# Nanobody variants against an alphaproteobacterial glutaredoxin

The target was glutaredoxin from Alphaproteobacteria.

Target sequence: MAKVEIYTGMMCGFCSRALRLLDSKNVQYEQIDVSLSSELRAQMRSRAGGKTSVPQIFIDGDHIGGCRELYALETAGHLDGLLAA

Starting nanobody, numbered sequentially along the chain: QVQLQESGGGLVQPGSSLRLSCAASGFAFELRNMHWVRQAPGKGPEWVSSINGVTGTKNYATSVKGRFSISRDNPSKTLYLQMNSLRPEDSAVYYCARLLYVDFETGDFEVAYRGQGTQVTVSS

Predicted complex (target, then binder):
């Protein structure tokens, strides 16, 4: 099973939507809340190629992007294969 | 099993170009981020470049930005590194890799898989 990390923040509708998709796949994920931590926001930005918005999602260390990119993988039929790895 | 095999290295003069290739098998190459890392004699390993599998977004270490170009061909499961304006400090063994972690600002990384490497030597 893949290692899934998702950076989230408070009052984040796209974070909620991304989490619902991951929950529907019955996968374990690490949720990293950046709301009160400049260190974690910097970590997210550095790993995400400069992106500062939440959510940011990583599967086996690969940066996927945010909610829209995660759903695009699902719509394209690729998400199950990435998560099963 | 994951297999990565680099090729295209050689001995060249400063200012020359080389194109490295990496043949990949044993995983869904088209969905995975791929990377080049290098190690010069007596030095620690250095992250060189990355290409995102889904979006095609490319990232480069500052030491090579503007001179190197990473690319991929998903149908042939091949990763490339075009190296232009080569300098003696680019001399290293170059590895095609999957990484567990990379920080594009610091160059920190952790290798998941790599090949055997291909030697690049830039010497007058």
């Amino acid at each position: 099973m893949a290692k899934v990390e998702i950076y989230t923040g408070m009052m984040c509708g796209f974070c909620s939507r991304a989490l619902r998709l991951l929950d529907s796949k019955n996968v374990q994920y690490e949720q990293i809340d950046v709301s009160l931590s400049s260190e974690l926001r910097a970590q997210m930005r550095s790993r995400a190629g400069g992106k500062t918005s939440v959510p940011q999602i990583f599967i086996d260390g690969d940066h996927i992007g945010g909610c829209r990119e995660l759903y695009a993988l699902e719509t394209a039929g690729h998400l199950d294969g990435l998560l099963a790895a | 099993q994951v297999q990565l095999q680099e090729s295209g290295g050689g001995l060249v003069q400063p200012g020359s170009s080389l194109r490295l290739s990496c043949a990949a098998s044993g995983f869904a190459f088209e969905l995975r981020n791929m990377h080049w890392v290098r190690q010069a004699p007596g030095k620690g390993p250095e992250w060189v470049s990355s290409i995102n599998g889904v979006t095609g977004t490319k990232n480069y270490a500052t030491s090579v930005k503007g001179r190197f170009s990473i690319s991929r061909d998903n149908p042939s499961k091949t990763l490339y590194l075009q190296m232009n304006s080569l300098r003696p400090e680019d001399s290293a063994v170059y590895y095609c890799a999957r990484l567990l972690y990379v920080d594009f600002e610091t160059g920190d990384f952790e290798v998941a898989y790599r090949g055997q490497g291909t030697q690049v030597t830039v010497s007058s």

All structures and binding outcomes here were predicted by computer, and none was measured.

## Candidate 1: Asn33Ile and Phe104Tyr

Asn33Ile and Phe104Tyr, applied to the starting nanobody, yielded a tighter predicted binder. In CDR1, Ile33 kept the backbone hydrogen bond and packing with target Asp62 and added packing against target His63. In CDR3, Tyr104 retained the backbone-to-backbone hydrogen bond with target Ser46, while its packing shifted from target Gly49 to Arg47.

The new packing may have outweighed the loss of binder Asn52's hydrogen bond to the target His63 backbone, though neither substitution could be credited alone. The pair became the baseline.

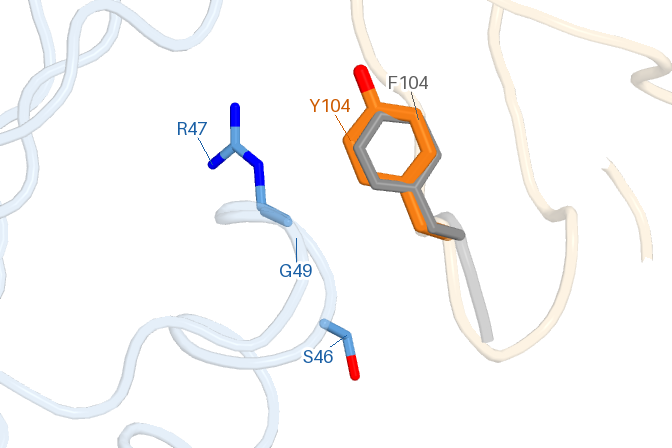
Phe104Tyr beside target Ser46, Arg47 and Gly49, with the old side chain in gray, the new one in orange and target residues in blue. Each close-up shows one of several predicted models, with close polar atoms joined by dashes; only those that persist from model to model count as bonds in the text.

## Candidate 2: Val102Leu

The binder with Val102Leu was a stronger predicted hit than the baseline. This CDR3 position only grazed target Arg47 with either side chain, so the contacts did not explain the gain. Leucine is longer and lacks valine's branch next to the backbone, which may have suited the loop's shape. Leu102 was carried forward.

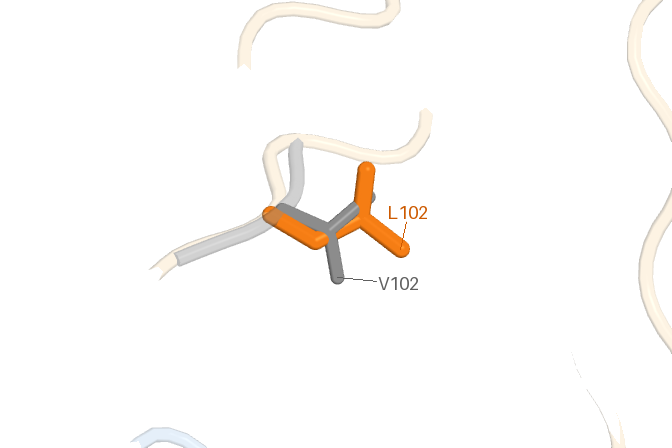
Val102Leu, with no target residue near enough to be drawn.

## Candidate 3: Ala28Pro, Ile33Asn, Leu99Ala and Leu100Pro

With Ala28Pro, Ile33Asn, Leu99Ala and Leu100Pro, the modelled complex seemed far more loosely bound, and the nanobody could not be placed reliably. In the baseline, binder Ala28 had made no lasting contact, Ile33 had engaged target Asp62, and the CDR3 residues Leu99 and Leu100 had brushed target Asp60 and Gly61. Proline restricts the backbone and removes its amide hydrogen, so distorted loops were a plausible cause. The baseline was kept.

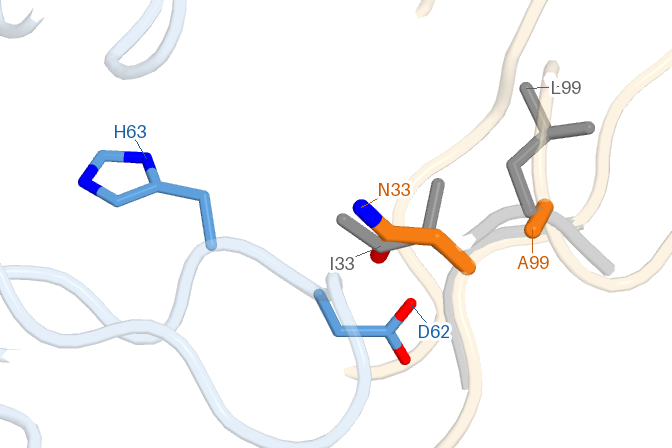
Ile33Asn and Leu99Ala laid onto the earlier design's pose, with target Asp62 and His63.

## Candidate 4: Ile33Asn and Leu102Val

Ile33Asn and Leu102Val together yielded a much looser predicted binder. Binder residue 33 kept its backbone hydrogen bond and packing with target Asp62, and residue 102 still skimmed target Arg47. Binder Asn52 even regained its bond to the target His63 backbone, and binder Asp103 settled against target Ser46.

These contacts did not account for the drop. Undoing the favorable Val102Leu probably contributed, but the share due to Asn33 was unresolved. Neither reversion was adopted.

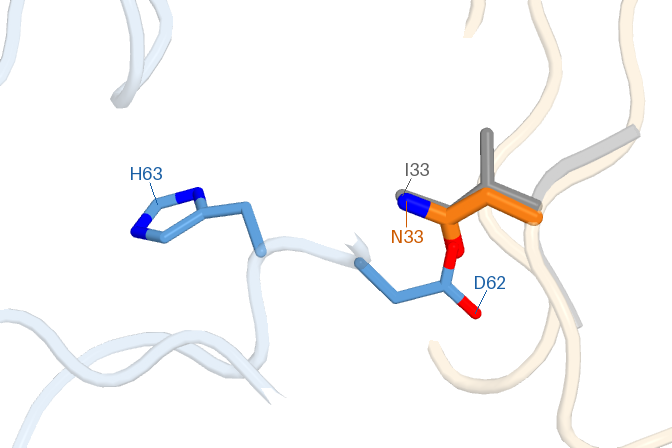
Ile33Asn next to target Asp62 and His63.

## Candidate 5: Tyr101Phe and Leu102Arg

The binder with Tyr101Phe and Leu102Arg was computed to be a weaker hit than the baseline. Tyr101 had rested against target Arg47, whereas Phe101, lacking the hydroxyl, hardly reached it. Arg102 made only glancing contact with target Ser46 and Arg47. Binder Glu105 lost its hydrogen bond to target Ser46, while binder Arg32 gained one to the target Ile59 backbone.

Either reduced packing or a positive charge near target Arg47 could have been responsible. The pair was set aside.

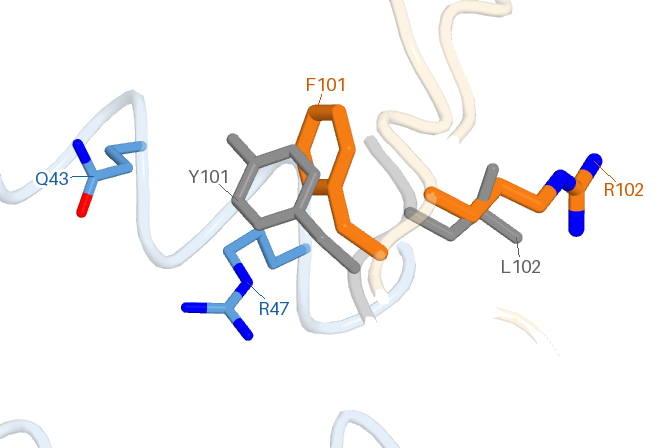
Tyr101Phe and Leu102Arg with target Gln43 and Arg47.

## Candidate 6: Glu30Phe, Ile33Asn, Gly53Ala and Asp103Asn

With Glu30Phe, Ile33Asn, Gly53Ala and Asp103Asn, the predicted complex seemed more tightly bound. In CDR1, Glu30 had lacked a stable partner, but Phe30 lay against target His78, a natural match for an aromatic ring. Asn33 held on to target Asp62 and added a hydrogen bond to the target His63 backbone. In CDR2, Ala53, like the glycine before it, made no persistent contact. In CDR3, Asn103 hydrogen-bonded to target Ser46, which Asp103 had only brushed.

Elsewhere, binder Asn52 recovered its bond to the target His63 backbone, binder Val54 packed against target Glu69, and binder Glu105 lost its bond to target Ser46. All four substitutions entered the baseline, although the result did not show that asparagine itself outperformed isoleucine at position 33.

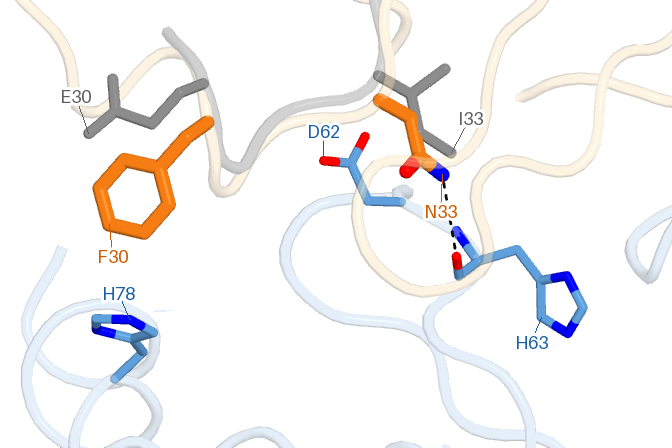
Ile33Asn and Glu30Phe with target Asp62, His63 and His78.

## Candidate 7: Val54Leu

Val54Leu, applied to the new baseline, yielded a looser predicted binder. Val54 in CDR2 had sat against the target's helical residues Glu69 and Leu73. Leu54 kept target Leu73 but traded Glu69 for Ile64, and binder Asn33 lost its hydrogen bond to the target His63 backbone. The longer side chain may have nudged the neighboring loop out of position. Val54 stayed.

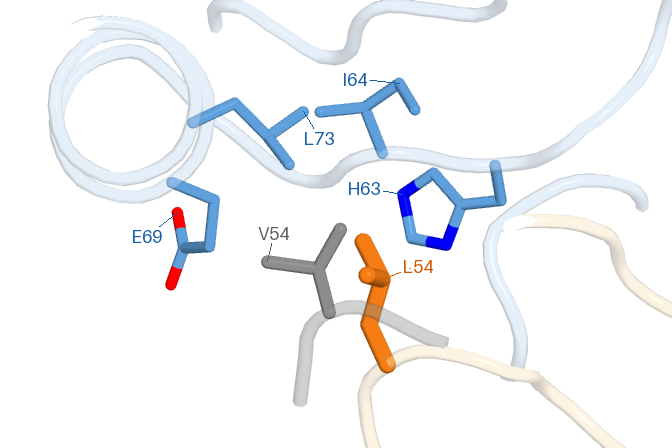
Val54Leu among target His63, Ile64, Glu69 and Leu73.

## Candidate 8: Asn52Ser, Val54Trp, Thr55Lys and Leu99His

The binder with Asn52Ser, Val54Trp, Thr55Lys and Leu99His was a far weaker predicted hit, with no dependable bound arrangement. Beforehand, Asn52 had bonded to the target His63 backbone, Val54 and Thr55 had both leaned on target Glu69, and Leu99 had lightly touched target Asp60 through Asp62. Serine may have been too short to keep the bond, and tryptophan too bulky where even leucine had been unfavorable. The effects could not be separated, and the set was dropped.

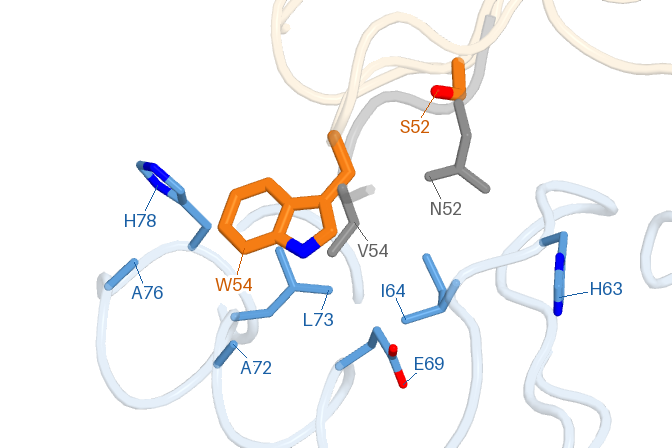
Val54Trp and Asn52Ser with target His63, Ile64, Glu69, Ala72, Leu73, Ala76 and His78.

## Candidate 9: Thr57Glu

With Thr57Glu, the modelled complex seemed more tightly bound. Thr57 in CDR2 had made no consistent contact, whereas Glu57 formed a salt bridge with Lys51 in a target loop. The longer, negatively charged side chain apparently reached a positive charge that threonine had left unused. Glu57 joined the baseline.

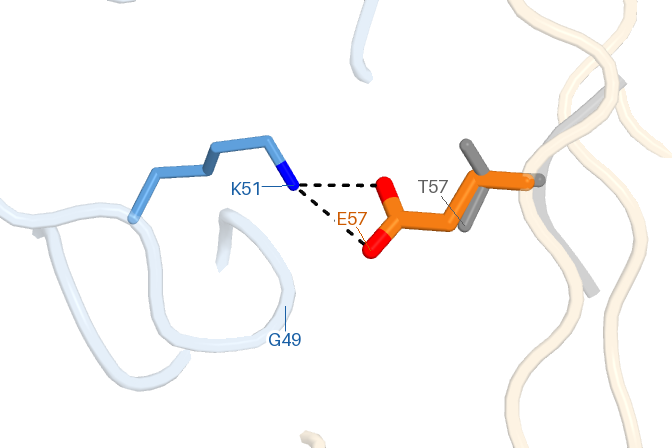
Thr57Glu near target Gly49 and Lys51.

## Candidate 10: Asn33Arg and Glu105His

Asn33Arg and Glu105His yielded a much looser predicted binder whose position on the target was uncertain. Asn33 had hydrogen-bonded to target Asp62 and His63, and in this baseline Glu105 had formed a salt bridge with target Arg45 while packing against target Ser46. Arginine might seem a good partner for an aspartate, but may have been too large here, and histidine removed the negative charge facing target Arg45. Neither was retained.

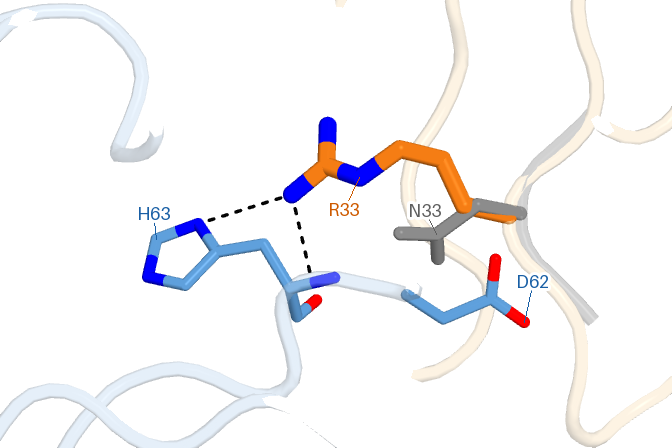
Asn33Arg beside target Asp62 and His63.

## Candidate 11: Tyr104Pro

The binder with Tyr104Pro was predicted to be a far weaker hit than the baseline. Pro104 still met target Arg47, but lost tyrosine's packing against target Gly49 and its backbone-to-backbone hydrogen bond with target Ser46. Binder Asn103 also went from hydrogen bonding with that serine to simply resting against it. Proline cannot donate a backbone hydrogen bond, which probably disrupted this stretch of CDR3. Tyr104 was kept.

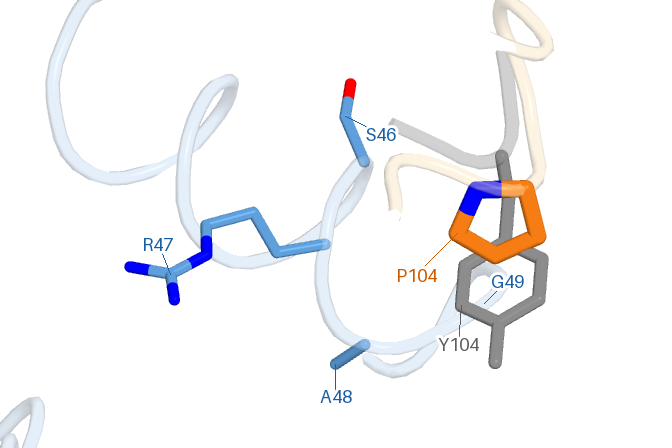
Tyr104Pro with target Ser46, Arg47, Ala48 and Gly49.

## Candidate 12: Asn33Arg and Tyr104Arg

With Asn33Arg and Tyr104Arg, the computed complex seemed much more loosely bound, and no trustworthy arrangement emerged. The substitutions replaced the asparagine bonded to target Asp62 and His63 and the ring lying against target Arg47 and Gly49. Crowding at binder position 33 was again possible, as was repulsion between binder Arg104 and target Arg47. The baseline was unchanged.

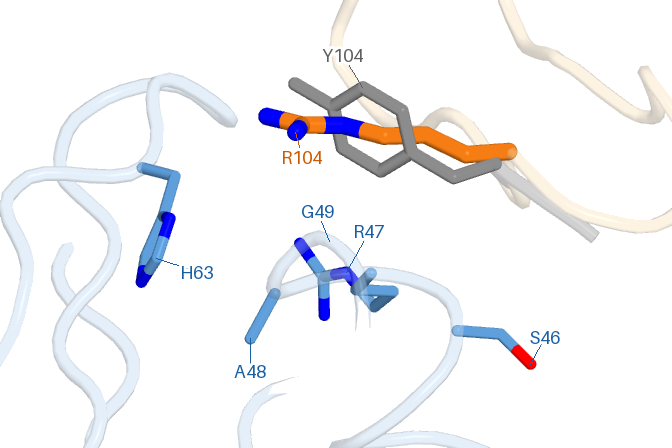
Tyr104Arg with target Ser46, Arg47, Ala48, Gly49 and His63.

## Candidate 13: Asn103Thr

Asn103Thr yielded a looser predicted binder. Thr103 packed against target Ser46 without the hydrogen bond that Asn103 had made, and a new contact between binder Val54 and target Ile64 did not make up the difference. Threonine is also polar, but its short, branched side chain probably lacked the amide's reach or geometry. Asn103 remained.

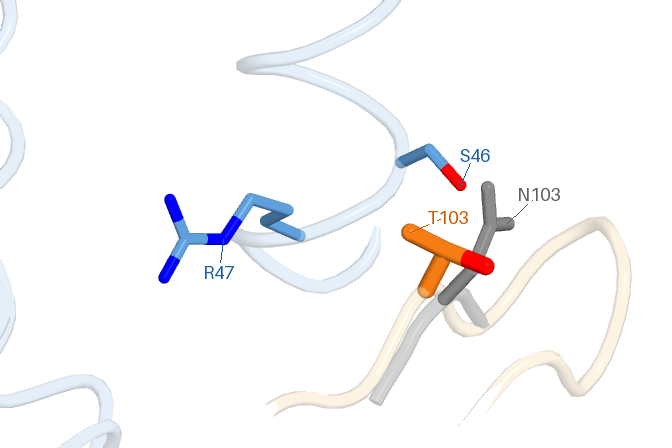
Asn103Thr next to target Ser46 and Arg47.

## Candidate 14: Leu100Pro

The binder with Leu100Pro was a far weaker predicted hit and could not be positioned with confidence. Leu100 had only skimmed target Asp60 and Gly61, so lost contacts hardly explained so large an effect. More likely, proline disturbed the CDR3 backbone that presented residues 101 to 105. The same substitution may have been enough to undermine candidate 3. Leu100 was retained.

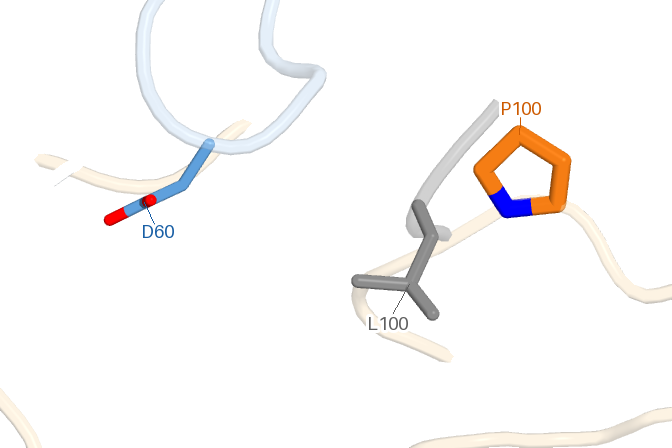
Leu100Pro laid onto the earlier design's pose, with target Asp60.

## Candidate 15: Arg32Val, Leu99His, Leu100Asn and Leu102Asp

With Arg32Val, Leu99His, Leu100Asn and Leu102Asp, the predicted complex seemed far more loosely bound, and its geometry was unreliable. In the baseline, Arg32 had packed against target Leu82, Leu99 and Leu100 had brushed the target around Asp60, and Leu102 had grazed target Ser46 and Arg47. Making the leucines polar may have removed hydrophobic support for CDR3, though shortening residue 32 could also have mattered. None was carried forward.

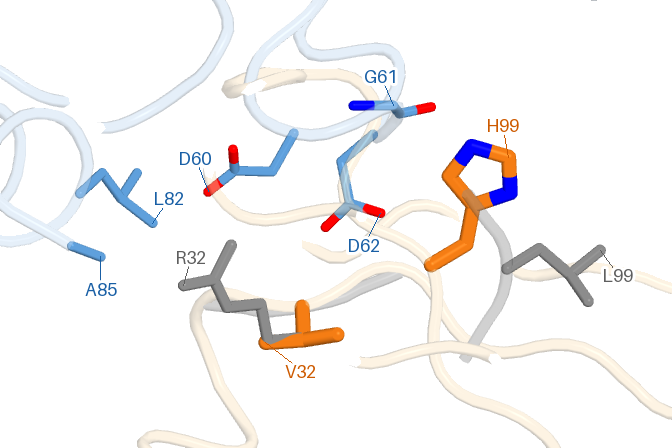
Arg32Val and Leu99His laid onto the earlier design's pose, with target Asp60, Gly61, Asp62, Leu82 and Ala85.

## Candidate 16: Asn33His

Asn33His, applied to the baseline, yielded a much looser predicted binder. His33 preserved asparagine's contacts with target Asp62 and His63, and the losses appeared in CDR2. Binder Asn52 no longer bonded to the target His63 backbone, and binder Val54 came away from target Glu69 and Leu73. The larger ring may have kept its own contacts at the cost of displacing the adjacent loop. Asn33 stayed.

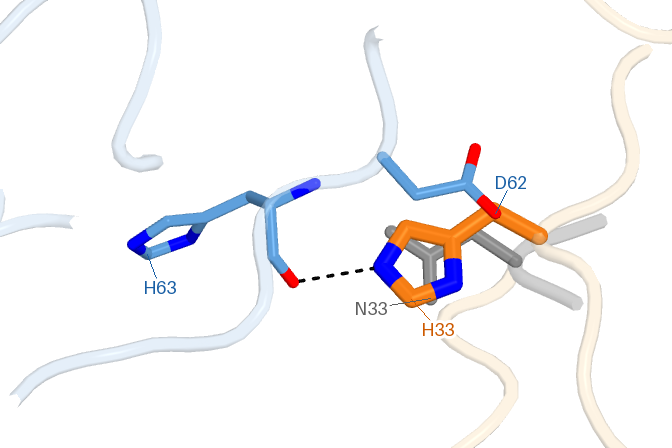
Asn33His with target Asp62 and His63.

## The best design and what the predictions favored

Candidate 9 was the best overall, with far stronger predicted binding than the starting nanobody. It carried Glu30Phe, Gly53Ala, Thr57Glu, Val102Leu, Asp103Asn and Phe104Tyr.

Final sequence: QVQLQESGGGLVQPGSSLRLSCAASGFAFFLRNMHWVRQAPGKGPEWVSSINAVTGEKNYATSVKGRFSISRDNPSKTLYLQMNSLRPEDSAVYYCARLLYLNYETGDFEVAYRGQGTQVTVSS

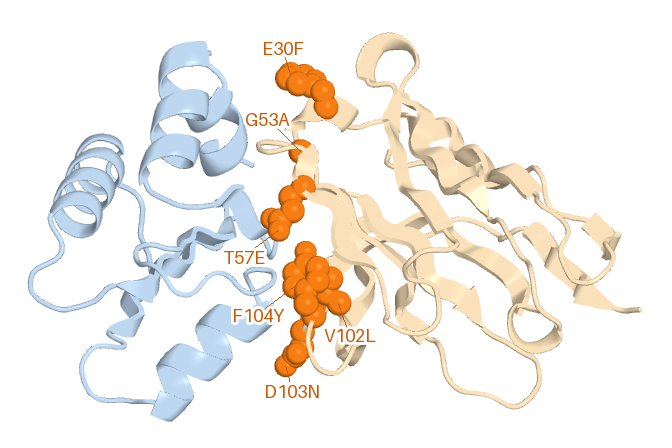
The whole final complex, with the target in pale blue, the binder in pale orange and side chains that differ from the start as orange spheres.

In CDR1, the predictions favored a design with large side chains, Phe30, Leu31 and Arg32, covering the helical patch at target His78 and Leu82. Compact amides at binder positions 33 and 52 hydrogen-bonded to the target strand at Asp62 and His63, although isoleucine was also accommodated at 33. In CDR2, the modestly sized Val54 and Thr55 fitted the target helix bearing Glu69 and Leu73, and an acidic residue at 57 paired with target Lys51.

In CDR3, the favored arrangement placed Tyr101 and Tyr104 against target Arg47, with Asn103 and the backbone of residue 104 bonded to target Ser46, and Glu105 opposite target Arg45. The best design also had leucines at binder positions 99, 100 and 102, despite their slight contact with the target.

The predictions argued most directly against proline at binder position 100 or 104, histidine at 33, leucine at 54 and threonine at 103. Arginine at 33, added positive charge near target Arg47 and polar replacements for the CDR3 leucines also looked unfavorable, though these appeared only alongside other substitutions.